Student: Which surface of the target, the citrate lyase acyl carrier protein from Lutibacter, does this nanobody cover?

Target sequence: MEIIRKSQSGSFESSDIIILIEPVEPNSGRNIDIDSSVMLEYGTTIKELIISKLDSYNISDIHLIAKDKGALELTINARLETAIKRACNIQKATMA

Starting nanobody: EVQLVESGGGLVQAGGSLRLSCVASGITIEKNLMAWYRQPPGNERDWVATIVKKSTFYADSVKGRFTVSRDNAKNTLYLQMNSLEPEDTATYYCWDFDDDIWGQGTLVTVSS

Predicted starting complex, target first:
């Protein structure tokens, strides 16, 4: 799956996260910028969630910016899913 | 001491253009996520545009008509608004996500 347009999900409110996605040149790899206002180590958790989601969609070229104000992991996963879907025209890869 | 001050609002006819400015003092906005919001009369604040570093993002309602930018030397955020419609009538606010600071707003009125 490929990132073909810019997208944004989430809000700027407390206990939410903003996910911003934009396309990059092919074979540029993953550029993931994370800021969390809660704790330094929570950035590691957010990165793991991002990497897991990108791996599941086989996305290799992306610029993703995450700005966290204390979002729960369930919220982070939901915002990631929404932003990725908006940035892609998803045809499910599991079709034979 | 720390504040964002918007300016450039006013009355404009439909199809016209305005450029809003947001001057920051007491903080440096160069590396911050900055956004424009607007509040139409009697409604809630709606997101308009976001800039972070050199990346810009827009609400669907303004995409292609509005451009957000910043001048780091002047510590100023801009919103260039073209092809204005009456539905763009609102008080426009700039917001610094990283510092959680809002400006006081500048009124834009678009007449038919």
């Amino acid at each position: 799956m490929e990132i073909i347009r810019k997208s944004q999900s989430g809000s700027f409110e407390s206990s939410d996260i903003i996910i911003l996605i934009e396309p990059v040149e092919p074979n540029s790899g993953r550029n993931i910028d994370i800021d969390s206002s809660v704790m330094l180590e929570y950035g590691t958790t957010i990165k793991e969630l991002i990497i897991s989601k990108l791996d599941s969609y086989n996305i290799s070229d992306i610029h993703l910016i995450a700005k966290d104000k204390g979002a729960l992991e369930l919220t982070i996963n939901a915002r990631l899913e929404t932003a990725i879907k908006r940035a892609c025209n998803i045809q499910k890869a599991t079709m034979a | 001491e720390v504040q964002l001050v918007e300016s450039g609002g006013g009355l404009v006819q439909a199809g016209g253009s305005l450029r809003l400015s947001c001057v920051a003092s007491g903080i440096t906005i160069e590396k911050n996520l900055m956004a424009w919001y607007r509040q139409p009369p009697g409604n809630e604040r709606d997101w308009v545009a976001t800039i972070v570093k050199k990346s810009t993002f827009y609400a669907d309602s303004v995409k292609g008509r509005f451009t957000v930018s910043r001048d780091n030397a002047k510590n100023t955020l801009y919103l260039q608004m073209n092809s204005l419609e009456p539905e763009d009538t609102a008080t426009y606010y700039c917001w610094d996500f990283d510092d959680d600071i809002w400006g006081q707003g500048t009124l834009v009125t678009v007449s038919s």

Tutor: A face of strands and neighboring loops, including the target's K6, F12, L20, E22, K67 and K69. Numbering runs sequentially along each chain, with no antibody scheme. All structures and binding effects here are computed, so they may be mistaken.

Student: In the binder's CDR2, T56 makes a backbone hydrogen bond to target K6, and F57 rests on K6 and L20. Does T56I/F57I raise binding?

Tutor: It doesn't; predicted binding falls sharply. No reliable pose emerges, so neither swap can be singled out.

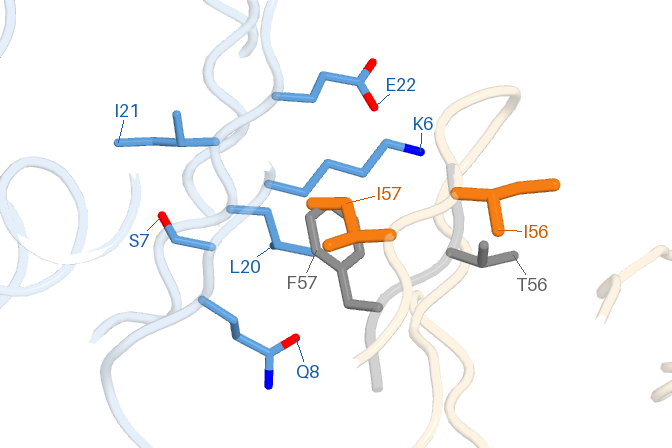
T56I/F57I near target K6, L20 and E22, with old side chains gray, new ones orange and target residues blue. Only one of the repeated predictions is pictured each time, with dashes for its possible hydrogen bonds; the text goes by what most predictions agree on, which may be fewer bonds.

Student: Binder S55 hydrogen-bonds to target E22. Does S55D, paired with F57I, bind more or less avidly than the start?

Tutor: Far less avidly in the prediction, with no dependable pose. Aspartate would put a negative charge beside E22, which may repel it.

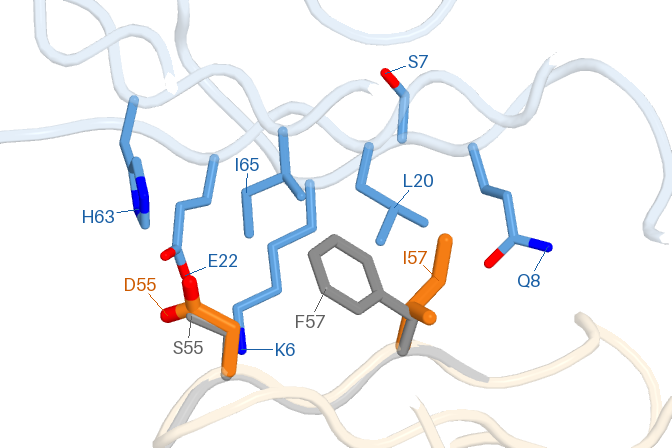
S55D/F57I laid onto the starting pose, near target L20, E22 and H63.

Student: F97, in CDR3, lies against target K67 and K69. Does T56I/F97A retain, exceed or fall short of the starting binding?

Tutor: It is predicted to fall short, and its placement is uncertain. Alanine probably cannot cover the lysines' hydrocarbon stems as a ring does.

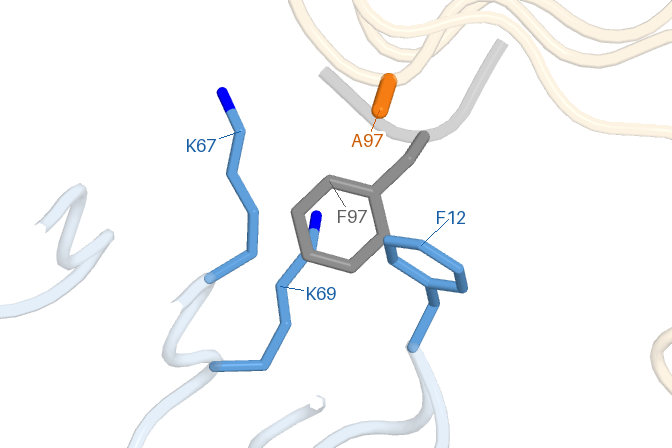
F97A near target F12, K67 and K69.

Student: Say whether F97A/D100N raises binding. Binder D100 only grazes target K69.

Tutor: It doesn't; computed binding drops, again without a trustworthy pose. The shared loss of the ring at 97 is the likeliest cause, though it is not isolated.

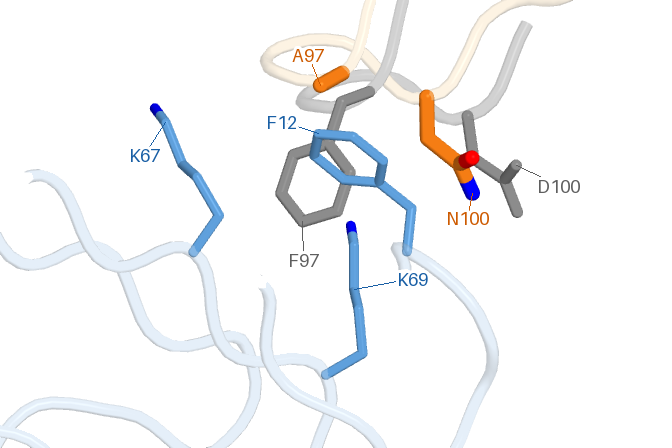
F97A/D100N near target F12, K67 and K69.

Student: S55D/F97Y alters the serine by target E22 and the ring on K67 and K69. More avid or less?

Tutor: Much less, the prediction says, and no pose is convincing. Charge repulsion at 55 could account for that, leaving tyrosine's own effect unknown.

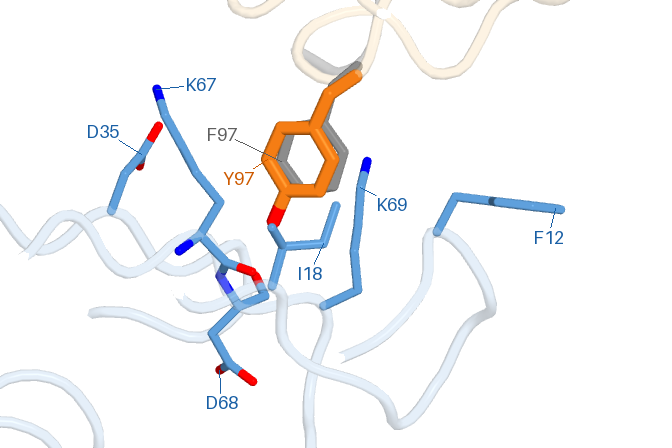
F97Y near target I18, K67 and K69.

Student: V52, in CDR2, scarcely reaches target L20 and I65. Combined with T56I at the K6 backbone contact, how does V52F compare with the start?

Tutor: It far exceeds it in predicted binding, so V52F/T56I becomes the running best. F52 lies on target L20, I65 and K67, and I56 keeps the backbone bond. Binder L33 also reaches target I18, and framework Y37 bonds to the backbone of target F12. The ring plausibly fills a hydrophobic gap that valine leaves open, although the two swaps come together.

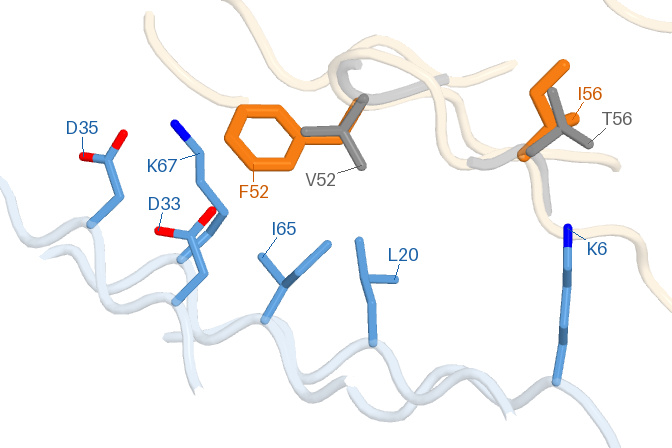
V52F/T56I near target K6, L20, I65 and K67.

Student: Binder I56 bonds to target K6, and F57 now spans K6, S7, L20, I21 and E22. Does I56F/F57Y improve on that design?

Tutor: No, it lowers predicted binding. The backbone bond survives, but Y57 lets go of I21 and E22, and binder Y37 loses its bond to target F12. The added bulk may unseat the binder a little.

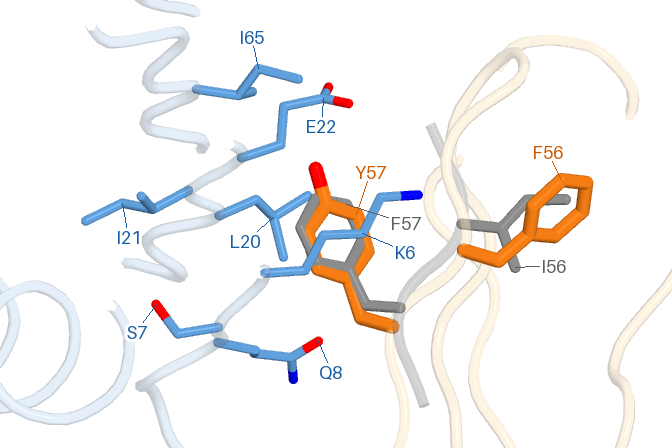
I56F/F57Y near target K6, L20, I21 and E22.

Student: F57S/D98L replaces that same phenylalanine and a CDR3 aspartate that forms a salt bridge with target K67. Is it more or less avid than the running best?

Tutor: Far less avid by computation, with no settled pose. Serine offers little surface for packing and leucine cannot pair with a charge; either loss could matter.

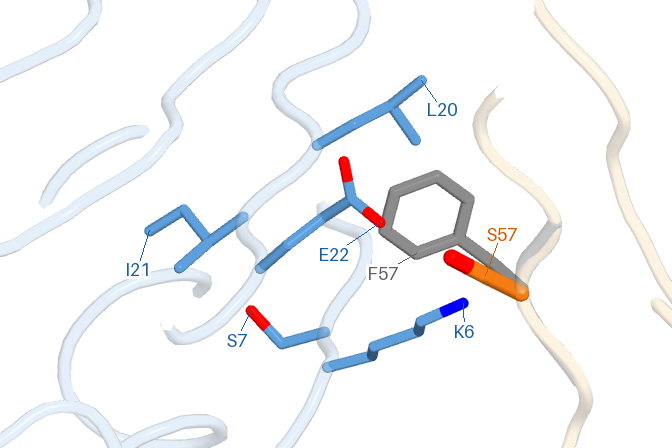
F57S laid onto the earlier pose, near target K6, S7 and L20.

Student: Determine how I56S/D98Q compares, with swaps at the K6 backbone contact and the K67 salt bridge.

Tutor: It falls far short in the prediction, and the pose shifts. S56 still bonds to target K6, but Q98 merely brushes target D35. Both designs that neutralize 98 fare badly, which suggests the salt bridge helps position the binder.

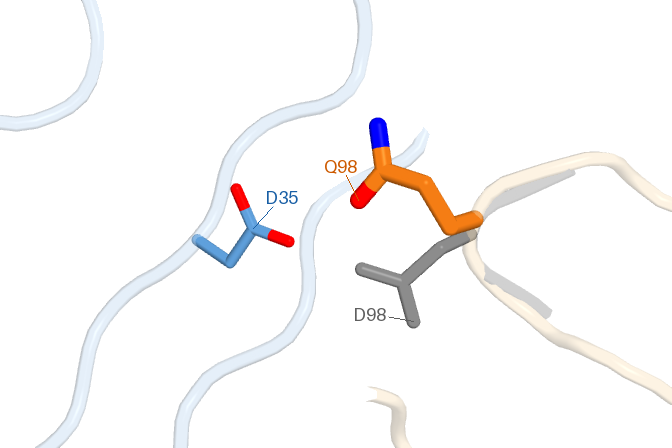
D98Q near target D35, with the old binder laid onto the new pose.

Student: Binder F97 now touches target S15, I18, K67 and K69, with a backbone bond to K69, while D100 skims S15 and K69. Does F97I/D100E raise binding?

Tutor: It doesn't; predicted binding drops steeply and no credible pose remains. A branched side chain may be a poor substitute for the flat ring, though D100E could contribute.

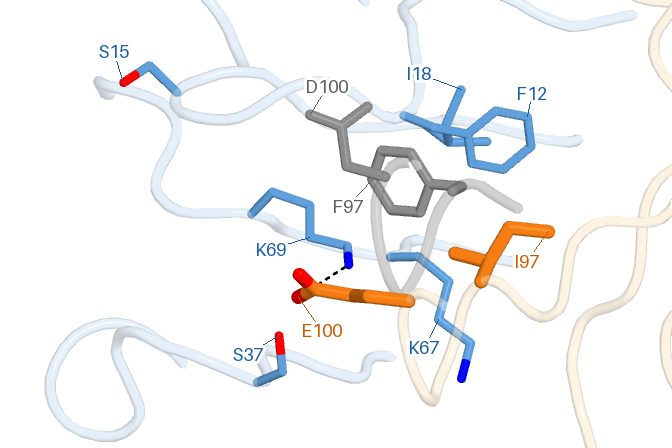
F97I/D100E near target S15, I18, K67 and K69.

Student: L33, in CDR1, sits against target I18 and K67, whereas binder D99 has no lasting contact. Is L33W/D99G more or less avid?

Tutor: Much less avid, as modelled, and it cannot be placed with confidence. Tryptophan may be too large for the site, or glycine may loosen CDR3.

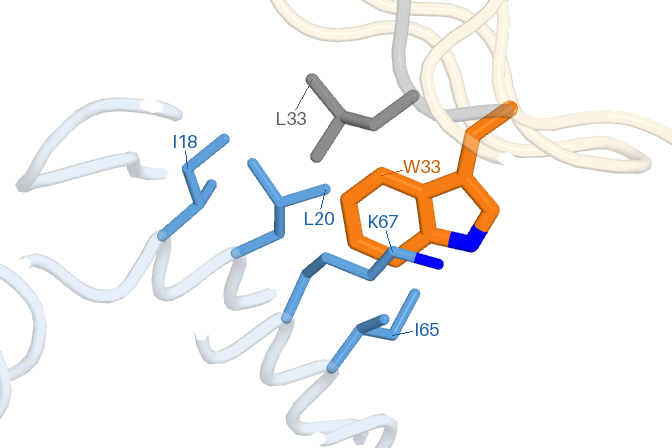
L33W near target I18, L20, I65 and K67.

Student: Binder W95 covers target S11, F12 and I18, and F57 spans its patch around K6 and L20. Does F57I/W95V retain the binding of the running best?

Tutor: It is expected to fall far short. I57 still meets target K6, S7 and L20, but V95 reaches only F12, and framework R45 loses its contact with that residue. Shrinking the tryptophan probably leaves this target loop poorly covered.

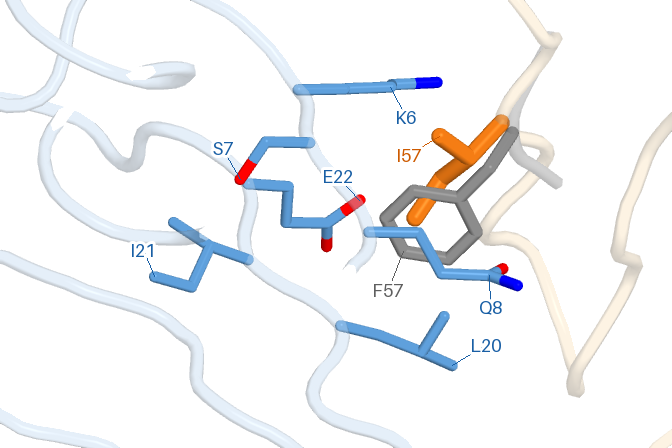
F57I near target K6, S7, Q8 and L20.

Student: Say whether L33Y/S55N raises binding. It changes the leucine on target I18 and K67 and the serine bonded to E22.

Tutor: It doesn't; computed binding is much weaker, with no reliable pose. Both designs with a ring at 33 lose heavily, hinting at limited room, but each carries another swap.

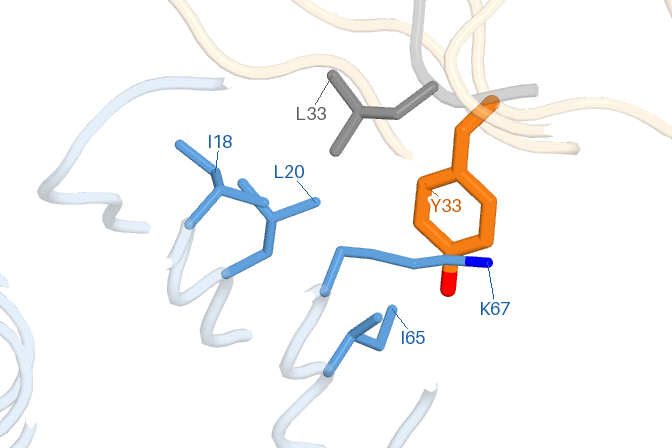
L33Y near target I18, L20, I65 and K67.

Student: N32, in CDR1, has no steady partner, while binder F52 rests on target L20, I65 and K67. Does N32R/F52I bind more or less avidly?

Tutor: Far less avidly, by prediction. R32 finds no partner either, and I52 keeps only I65. The contacts of binder L33 with target I18 and of Y37 with the F12 backbone, both gained with V52F/T56I, disappear. That supports the inference that the ring at 52 seats the binder.

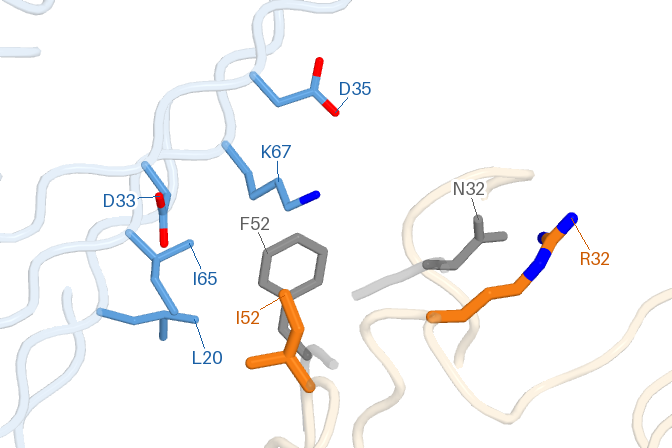
N32R/F52I near target L20, D35, I65 and K67.

Student: How does S55A/I56V compare, trimming the residues that hydrogen-bond to target E22 and K6?

Tutor: Predicted binding is about retained, and the running best stays as it is. A55 only grazes target E22 and I65, V56 keeps the backbone bond, and binder F52 picks up target D35. The serine's hydrogen bond seems dispensable, so small size may matter more at 55.

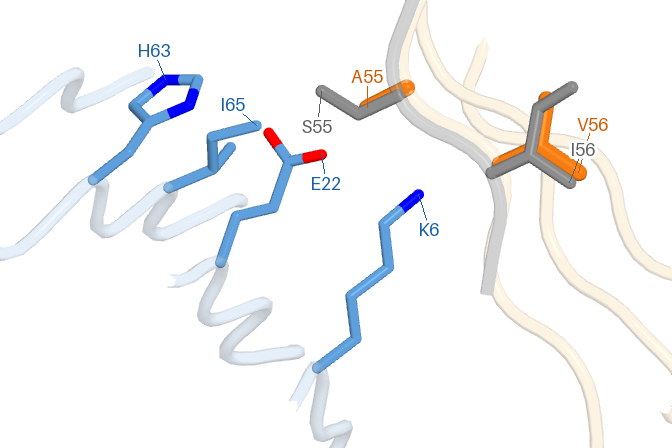
S55A/I56V near target K6, E22, H63 and I65.

Student: Does N32H/F57I raise binding? Binder N32 has no stable contact, and F57 touches target K6, S7, L20, I21 and E22.

Tutor: It does, in the prediction, and both swaps join V52F/T56I in the running best. I57 lies along target K6, S7 and Q8, binder F52 gains target D35, and H32 has no steady partner. These contacts don't clearly explain the gain. Since F57I also appears in losing designs, its effect may depend on the accompanying residues, or H32 may help indirectly.

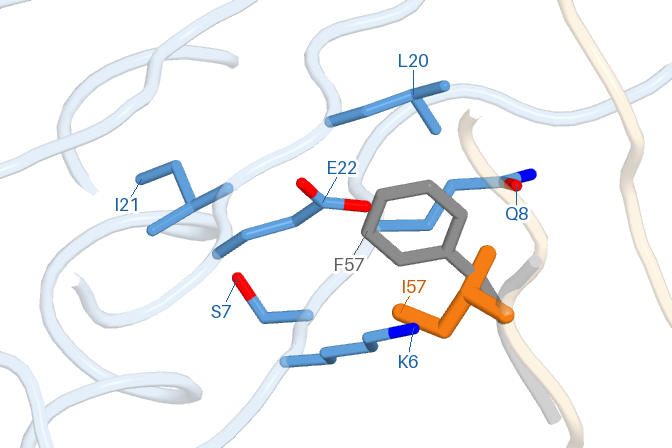
F57I near target K6, S7, Q8 and L20.

Student: Binder W95 now covers target F12, S15 and I18, and F97 covers S15, I17, I18, K67 and K69. Is W95H/F97N more or less avid?

Tutor: Far less avid in the calculation, with no dependable pose. Two smaller, more polar side chains probably give up too much hydrophobic packing.

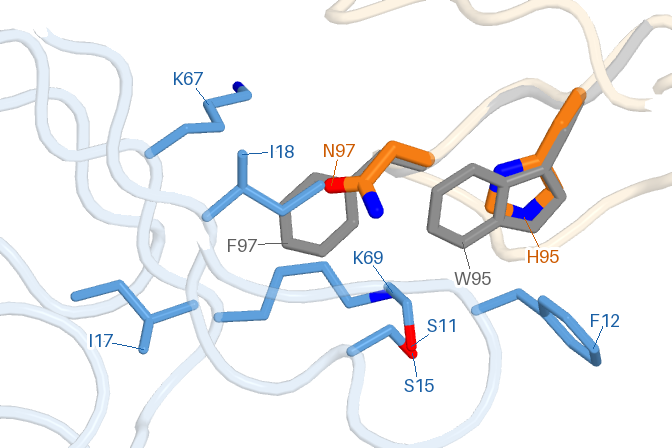
W95H/F97N laid onto the earlier pose, near target F12, I18, K67 and K69.

Student: Binder S55 bonds to target E22, and I57 lies on K6, S7 and Q8. Does S55N/I57W match, exceed or fall short of the running best?

Tutor: It is predicted to fall far short. N55 barely reaches target E22, H63 and I65. W57 touches K6, S7, L20 and I65 and bonds to the backbones of S7 and I21, so extra contacts are no guarantee of improvement. Crowding at either position is a possible cause.

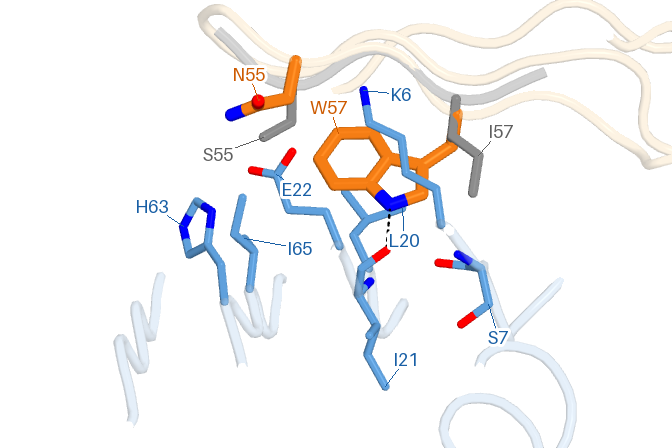
S55N/I57W near target S7, L20, I21, E22 and I65.

Student: Which design is best overall?

Tutor: The one carrying N32H/V52F/T56I/F57I. Its predicted binding is far better than the start's, and its modelled interface is moderately confident.

Final sequence: EVQLVESGGGLVQAGGSLRLSCVASGITIEKHLMAWYRQPPGNERDWVATIFKKSIIYADSVKGRFTVSRDNAKNTLYLQMNSLEPEDTATYYCWDFDDDIWGQGTLVTVSS

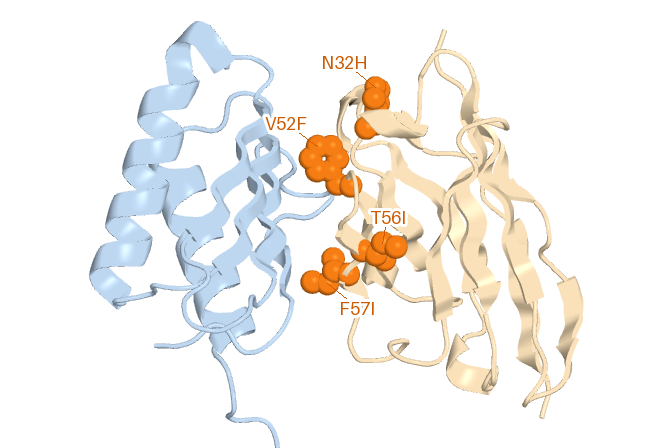
The final complex, target pale blue and binder pale orange, with side chains that differ from the start as orange spheres.

Student: What does this target want from a binder?

Tutor: The predictions favor phenylalanine at binder 52, against target I65 and K67, and aromatic cover from W95 and F97 across the target's F12, I18 and K69 region. They favor keeping L33 on target I18 and the negative charge of D98 beside K67. The binder's Y37, R45 and W102 also surround target F12, though no swap probes them.

At the target's K6 edge, binder 56 bonds through its backbone, and isoleucine or valine appears suitable. Isoleucine serves at 57 alongside H32 and F52, and a small serine or alanine suits 55, next to target E22.

Because the swaps come in pairs, the cautions are inferences. The predictions disfavor aspartate or asparagine at 55, large rings at 33, serine, tyrosine or tryptophan at 57, an uncharged residue at 98, and shrinking the aromatic side chains at 52, 95 and 97.